Interviewer: A tyrosine sits on one of the target's helices, with leucines and acidic residues around it. The protein is a RelE/ParE family toxin from a type II toxin-antitoxin system of Phenylobacterium sp., possibly a single domain of it.

The target reads: MAYRFSRKAAEDLENLYLYGAATFGVARAELYVAGLVEALEFLSHFPMAARARPELGPATRGHPYRSHIIFYRPDGANIFIQRIRHGGEDWQTIDA

The starting 92-residue minibinder reads: QVSPKLRRWLRRRLKRDIRLALRGRSRKGRRILSMLGRRVLEELLAVIAADDDDDDDFFDKGGGDDEDEDLDDFLDDDDDDEDFFLFFAAAA

Predicted starting complex, target first:
């Protein structure tokens, strides 16, 4: 079981880490990412657990994690992480 | 807990982003500098460099942006989201 990041999702994670480390310190940012990874591992085992978001894409699902939402789709035995957006963003326009 | 592979990737990207910002040559770098400021970025770089087991190549050699990170198990990215991915197995 594995998870894969799109280029945009990898960039989202990179930015999340950068701005979190700048704001709260590296140790806090690492703890936040560790919890995010636990959520990704959970979703890789239960890919249908999150709410379907068909308005954002075919098979797209969204799973809230603290101040972010993980947008992904099932991908065979894995999951494909499409975006990791801050909850205050307008994610109805992710690909508008 | 973050896997050692992911933590190493994040630390490398963080250092690269800070160095791009402090040099000011790229759009991404200038945006980061504008949002965080030089002082914050220099302080953060000092913290990250002290906690790093990276070898001795601390500076960008290619001049092209995110070139040659010793491609471990990752695939190259492109502009379409479908083919780029950062691959991790679930932890045991």
């Amino acid at each position: 079981m594995a998870y894969r990041f799109s280029r945009k999702a990898a960039e989202d994670l990179e930015n999340l880490y950068l701005y979190g480390a700048a704001t709260f310190g590296v140790a806090r940012a690492e703890l936040y990412v560790a919890g995010l990874v636990e959520a990704l591992e959970f979703l890789s085992h239960f890919p249908m657990a999150a709410r379907a978001r068909p308005e954002l894409g075919p098979a797209t699902r969204g799973h809230p994690y603290r101040s972010h939402i993980i947008f992904y789709r099932p991908d065979g035995a894995n999951i494909f992480i499409q975006r990791i957006r801050h909850g205050g963003e307008d994610w109805q326009t992710i690909d508008a | 807990q973050v896997s050692p592979k992911l933590r190493r990737w994040l630390r490398r990207r963080l250092k690269r982003d800070i160095r791009l910002a402090l040099r000011g040559r790229s759009r991404k770098g200038r945006r980061i500098l504008s949002m965080l400021g030089r002082r914050v970025l220099e302080e953060l770089l000092a913290v990250i460099a002290a906690d790093d087991d990276d070898d001795d190549d601390f500076f960008d050699k290619g001049g092209g942006d995110d070139e040659d990170e010793d491609l471990d198990d990752f695939l190259d990215d492109d502009d379409d989201d479908e083919d780029f991915f950062l691959f991790f197995a679930a932890a045991a």

How does it meet that tyrosine?

Designer: Its first helix lies across target Tyr17, further helices cover target Leu18 and Ala22, and a strand near its end pairs with the target's first strand. All structures and outcomes here are predictions, with a model's interface score standing in for experiment. Each variant is compared with the incumbent, the best design so far.

Interviewer: Binder Asp17 rests against target Glu14, acid beside acid. What does p.Asp17Ser do?

Designer: Predicted affinity decreases sharply, and the model cannot place the binder with confidence. Removing a repulsion sounds attractive, but the contacts don't explain this result.

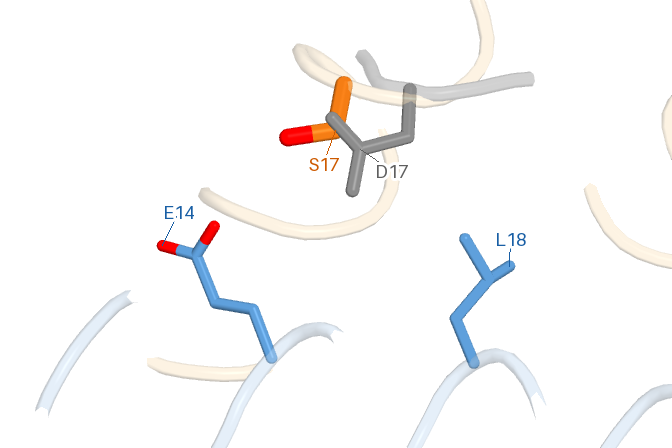
The p.Asp17Ser replacement near target Glu14 and Leu18, with the old side chain gray, the new one orange and target residues blue. Each close-up shows one of several predicted models, with close polar atoms joined by dashes; the text follows the consensus of the predictions, so the two can differ.

Interviewer: In the binder's strand, Leu86 packs against target Phe5 and hydrogen-bonds to its backbone. And p.Leu86Trp?

Designer: It is a large predicted loss, with no reliable pose. The bulky indole may not fit where the two backbones must come close.

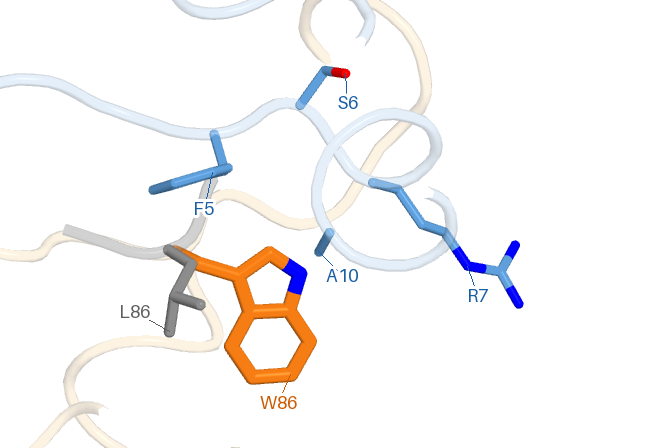
The p.Leu86Trp replacement with target Phe5, Ser6, Arg7 and Ala10.

Interviewer: Back at the aspartate touching target Glu14, what about reversing the charge with p.Asp17Arg?

Designer: Predicted binding is reduced. The arginine forms a salt bridge with target Glu14 and a hydrogen bond to Asn15, but binder Lys28 loses its own bridge to Glu14, and binder Leu86 its backbone bond. The two cations may compete. Since serine also fails to improve on it, the aspartate may have a structural role.

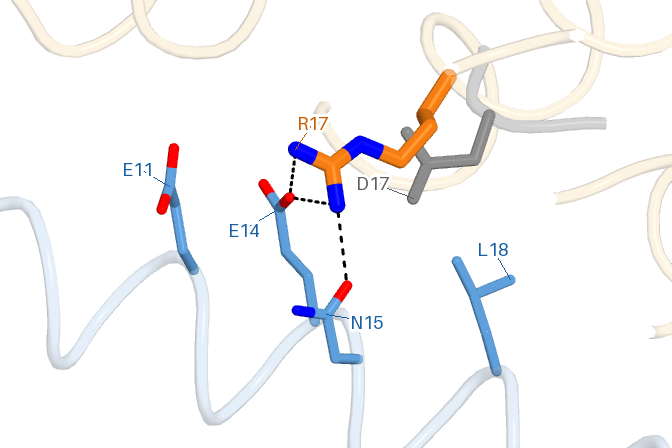
The p.Asp17Arg replacement with target Glu11, Glu14, Asn15 and Leu18.

Interviewer: Binder Arg7 forms a salt bridge with target Glu30. How does p.Arg7Val fare?

Designer: It is inferior by the score. Valine only grazes target Val33, and new packing elsewhere apparently cannot repay the missing ion pair.

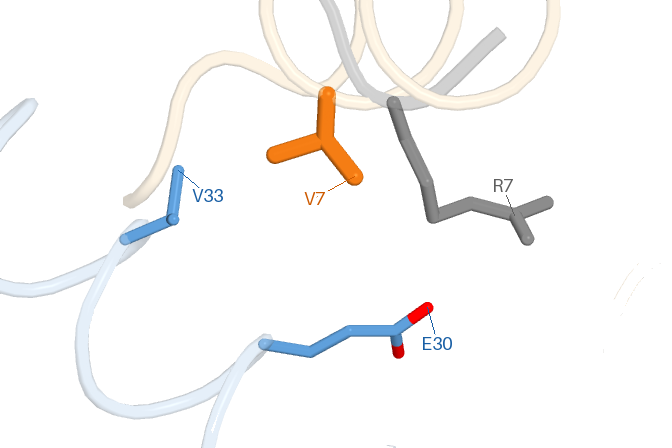
The p.Arg7Val replacement with target Glu30 and Val33.

Interviewer: And p.Arg7Lys, which keeps a positive charge at that bridging position?

Designer: That is expected to hurt too. Lysine holds no lasting contact with the target. Both results suggest that target Glu30 is best met by arginine's longer reach and broad guanidinium group.

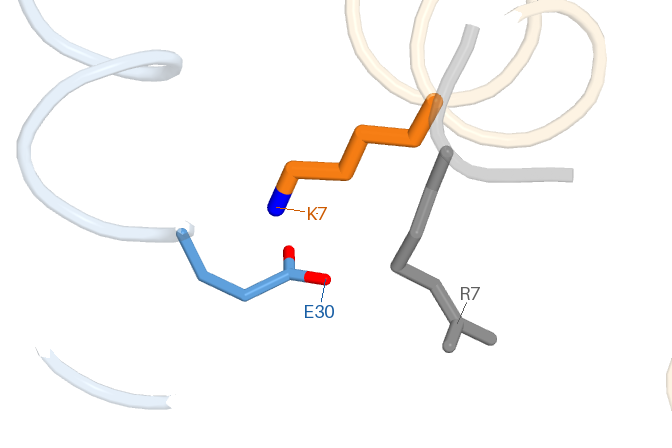
The p.Arg7Lys replacement with target Glu30.

Interviewer: The target has its own Arg7, salt-bridged to binder Asp79. What follows from p.Asp79Gln?

Designer: Predicted affinity decreases. Neutral glutamine hardly touches that arginine, and binder Leu86 and Phe88 lose their backbone bonds to the target. The ion pair may help hold the neighbouring strand in place.

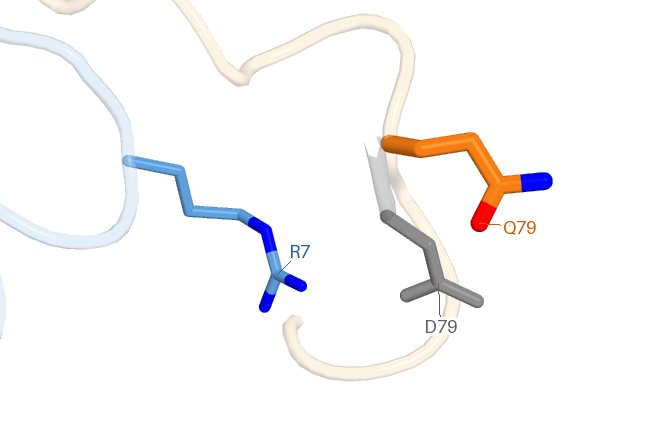
The p.Asp79Gln replacement with target Arg7.

Interviewer: Binder Ala90 bonds to the backbone of target Met1 and packs against Met1 and Glu41. Does p.Ala90Gly matter?

Designer: Predicted binding is greatly reduced. Glycine merely brushes target Tyr3 and Glu41, and the backbone bond is gone. Losing the methyl group while adding flexibility probably frays the end of the pairing.

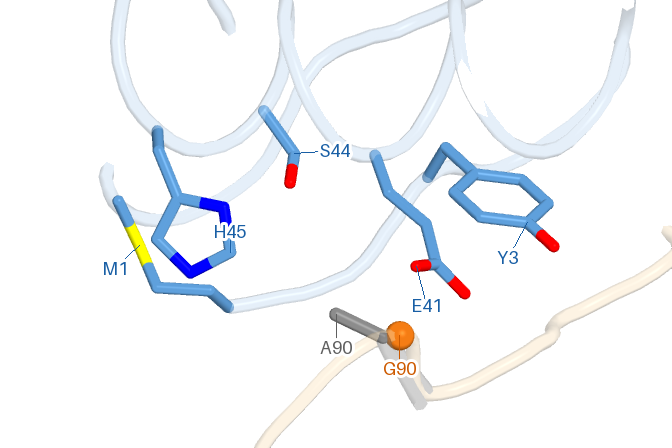
The p.Ala90Gly replacement with target Met1, Tyr3, Glu41, Ser44 and His45.

Interviewer: Lys28, in the binder's second helix, is salt-bridged to target Glu14. What about p.Lys28Arg?

Designer: Predicted affinity increases, and this variant becomes the incumbent. Arginine keeps the bridge and adds a hydrogen bond to target Asn15. Its guanidinium can serve two neighbours at once, which likely suits this polar patch.

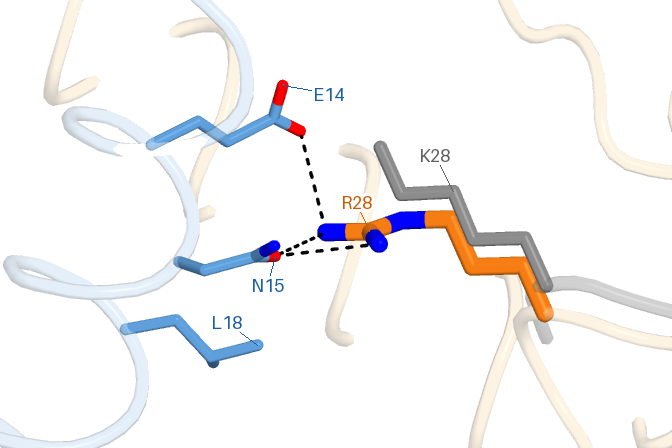
The p.Lys28Arg replacement with target Glu14, Asn15 and Leu18.

Interviewer: Binder Phe88 bonds to the backbone of target Tyr3 and packs against Tyr3 and Phe5. How does p.Phe88Val compare?

Designer: It is a predicted loss. Valine touches target Ala2 and Tyr3, but the backbone bond and the Phe5 contact disappear as the pose shifts. Valine suits strands in general, yet seems too small to span these two rings.

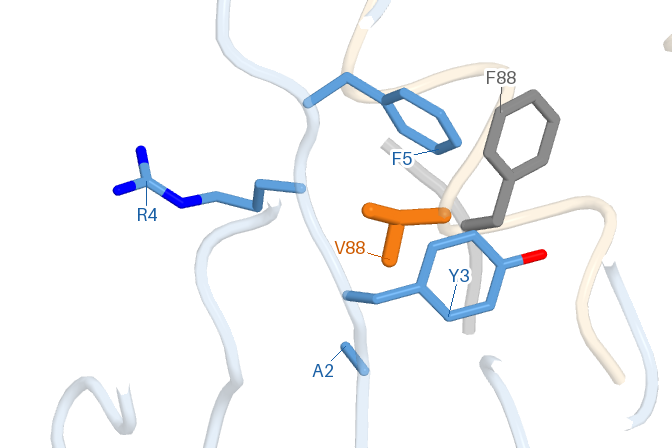
The p.Phe88Val replacement with target Ala2, Tyr3, Arg4 and Phe5.

Interviewer: Next door, binder Ala89 only skims target Met1 and Ala2. And p.Ala89Asp?

Designer: Predicted binding is reduced. The binder adopts another pose, with the aspartate making a backbone hydrogen bond to target Ser67, outside the original site. A charge may be unwelcome at the strand's end, though the contacts don't establish why.

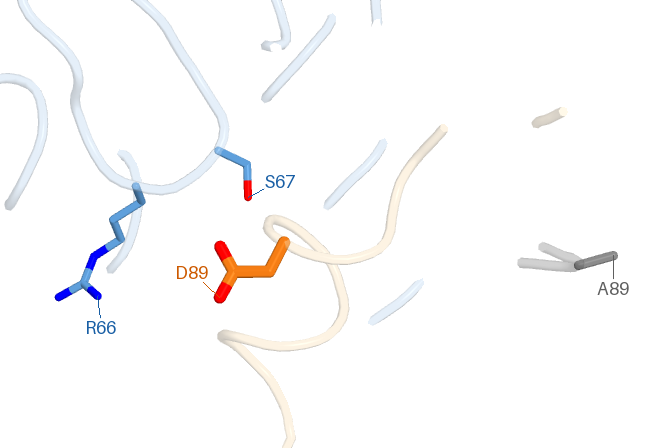
The p.Ala89Asp replacement with target Arg66 and Ser67, the two designs superimposed.

Interviewer: Binder Phe87 lies against target Ala2 and Arg4. What happens with p.Phe87Leu?

Designer: The variant is inferior by the score. The binder docks differently, and leucine finds no stable partner. The flat ring probably offers packing that a branched side chain cannot reproduce.

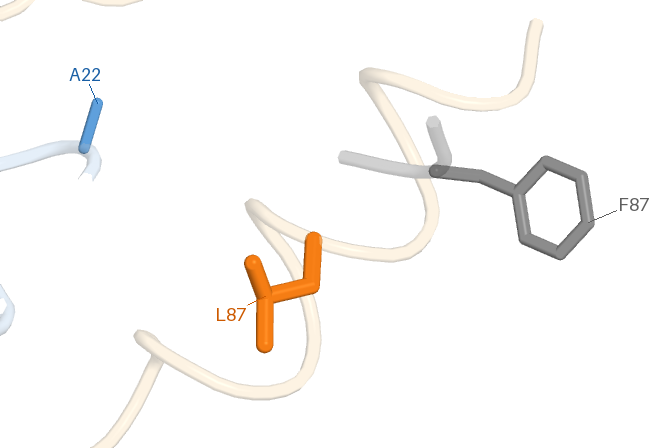
The p.Phe87Leu replacement with target Ala22, the two designs superimposed.

Interviewer: In the first helix, binder Leu10 nestles among target Leu13, Tyr17 and Val33. What of p.Leu10Glu?

Designer: It is expected to hurt badly, and no trustworthy pose emerges. Burying a carboxylate among hydrophobic side chains would strip away its water without supplying a countercharge, which is the likely cost.

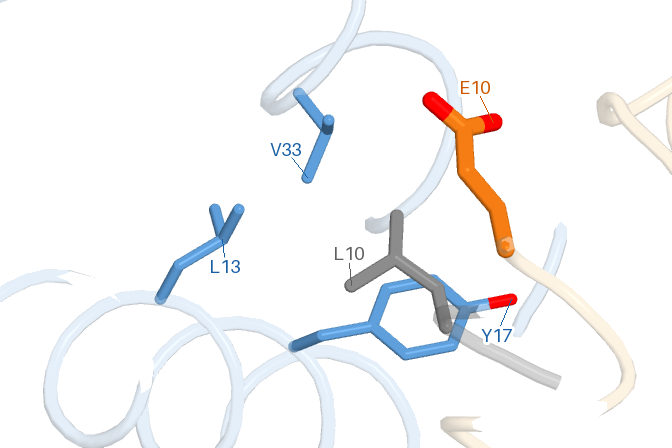
The p.Leu10Glu replacement with target Leu13, Tyr17 and Val33, the two designs superimposed.

Interviewer: Binder Leu36, in the second helix, covers target Leu18, Tyr19 and Ala22. And p.Leu36Lys?

Designer: Predicted affinity decreases steeply, again without a dependable pose. Lysine has a long hydrocarbon stem, but its charged tip presumably has nowhere to go on this nonpolar patch.

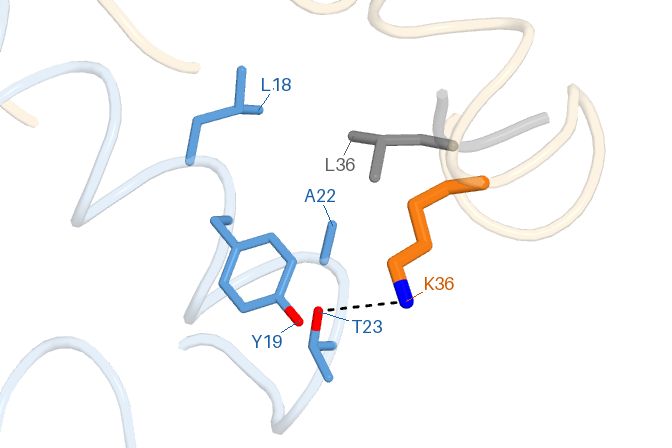
The p.Leu36Lys replacement with target Leu18, Tyr19, Ala22 and Thr23.

Interviewer: Binder Arg11 hydrogen-bonds to target Tyr17 and bridges to Glu30. What does p.Arg11Ile do?

Designer: The result is a predicted loss. Isoleucine scarcely reaches Tyr17, the pose moves, and binder Leu10 comes off target Val33. New packing appears around target Phe5, but evidently does not make up for the two polar links.

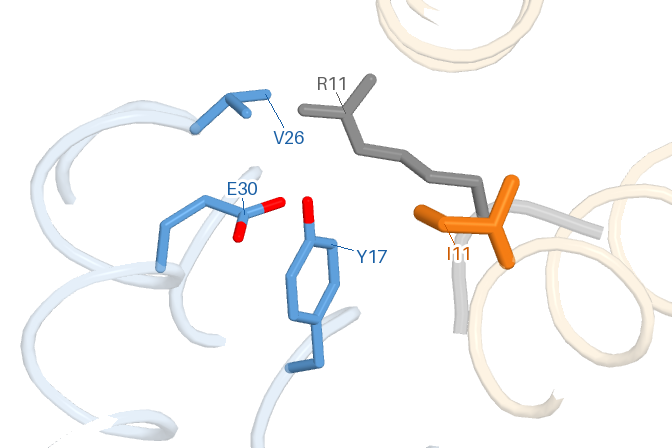
The p.Arg11Ile replacement with target Tyr17, Val26 and Glu30.

Interviewer: Binder Arg13 both packs against target Glu14 and forms a salt bridge with it. How about p.Arg13Lys?

Designer: That variant is far inferior by the score. Lysine keeps the packing but not the bridge, and in the shifted pose binder Arg11 loses its bond to target Tyr17. Arginine's geometry, beyond its charge, seems to hold this helix in position.

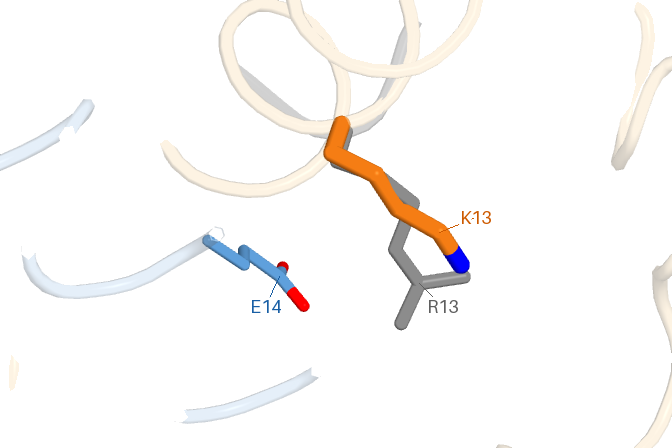
The p.Arg13Lys replacement with target Glu14.

Interviewer: Binder Leu6, early in the first helix, lightly touches target Leu13, Val33 and Val37. What about p.Leu6Phe?

Designer: Predicted binding is improved, so this becomes the incumbent, with Arg28 retained. The ring packs against all three and target Phe5, probably filling a hollow that leucine leaves partly empty. The pose adjusts: binder Trp9 gains target Phe5 and Leu13, while binder Leu10 loses Val33 and Arg11 gives up its bond to Tyr17.

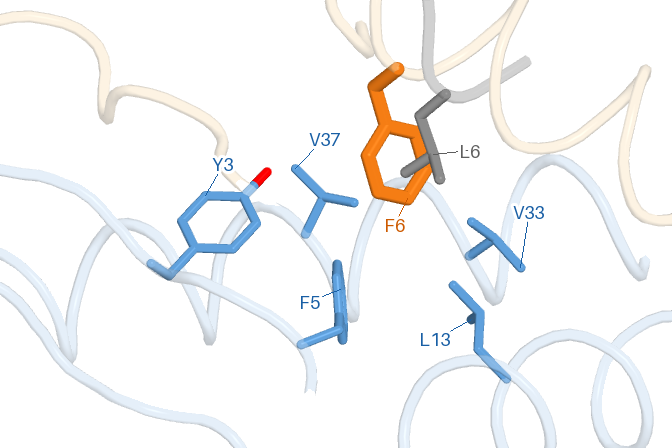
The p.Leu6Phe replacement with target Tyr3, Phe5, Leu13, Val33 and Val37.

Interviewer: Ser3, in the binder's opening loop, has no regular contact with the target. And p.Ser3Arg?

Designer: Predicted affinity decreases. Arginine only just reaches target Glu41, while binder Phe6 loses target Val33 and binder Phe85 loses a backbone bond to target Phe5. The long side chain may disturb nearby packing without earning a salt bridge.

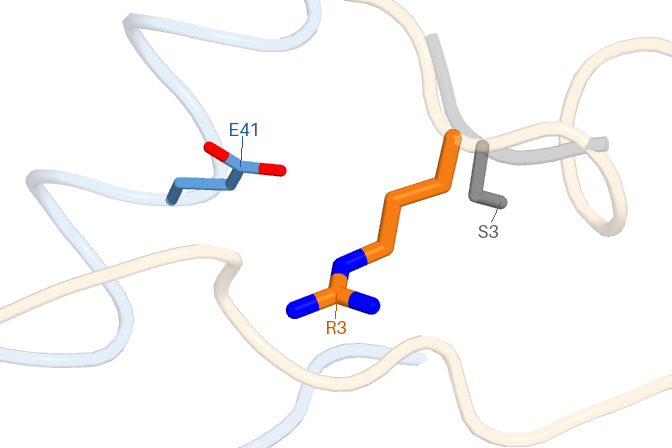
The p.Ser3Arg replacement with target Glu41.

Interviewer: Binder Asp76 is another loop residue without a steady partner. What does p.Asp76Val change?

Designer: Predicted binding is essentially unchanged, and the incumbent stays. Valine doesn't engage the target either, so the position probably contributes little to the interface.

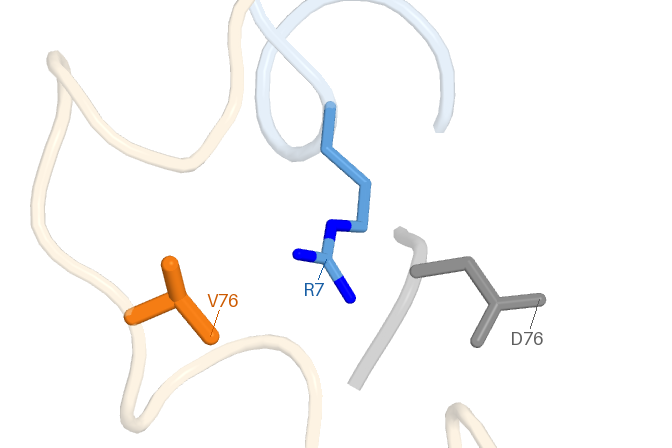
The p.Asp76Val replacement with target Arg7, the two designs superimposed.

Interviewer: Binder Arg25 also sits in a loop, making no consistent target contact. How does p.Arg25Lys fare?

Designer: It is about level by the score and is not carried forward. Lysine likewise stays clear of the target. The choice between these cations seems to matter little where neither has a partner.

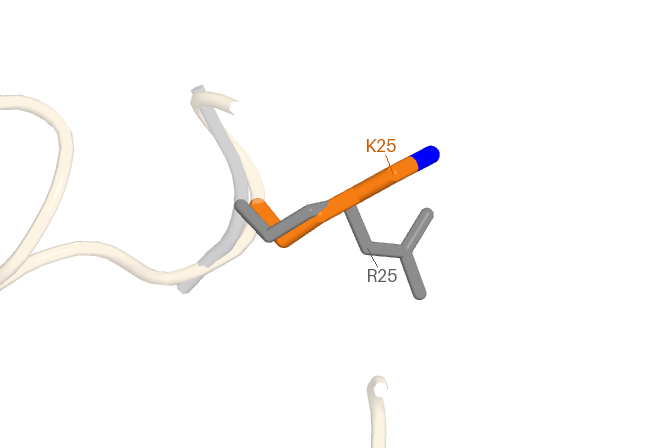
The p.Arg25Lys replacement, with no target residue near enough to draw.

Interviewer: Which design comes out best overall?

Designer: The one combining p.Lys28Arg and p.Leu6Phe, a large predicted gain over the start, with a confidently modelled interface.

Its sequence is: QVSPKFRRWLRRRLKRDIRLALRGRSRRGRRILSMLGRRVLEELLAVIAADDDDDDDFFDKGGGDDEDEDLDDFLDDDDDDEDFFLFFAAAA

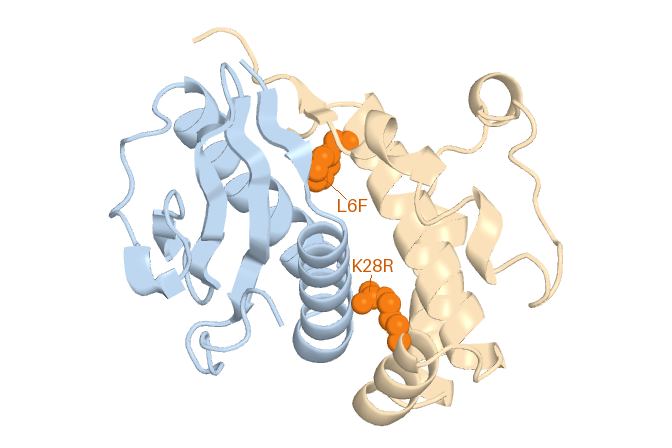
The final complex, with the target pale blue, the binder pale orange and the side chains that differ from the start as orange spheres.

Interviewer: So what does this target want from a binder?

Designer: The predictions favor well-filled hydrophobic patches edged by arginines. Binder position 6 does better with phenylalanine against target Phe5, Leu13, Val33 and Val37. Leucines suit position 10, on target Leu13, and position 36, on target Leu18, Tyr19 and Ala22. Binder arginines 7 and 11 meet target Glu30, and arginines 13 and 28 meet Glu14, with Arg28 also reaching target Glu11 and Asn15.

They also favor backbone pairing along the target's first strand. In the final model that pairing has slid by one residue, so binder Phe85, Phe87 and Ala89 bond to target Phe5, Tyr3 and Met1, while binder Glu82 takes over the bridge to target Arg7. The replacements in this region precede that slide, but they argue for keeping an acid near target Arg7, phenylalanines at binder positions 87 and 88, and alanines at 89 and 90.

The things to avoid, by these predictions, are charges on the hydrophobic patches, lysine in place of a bridging arginine, and tryptophan or glycine at the pairing positions tried. An apparent repulsion also deserves caution before it is removed, since binder Asp17 outperforms both of its alternatives.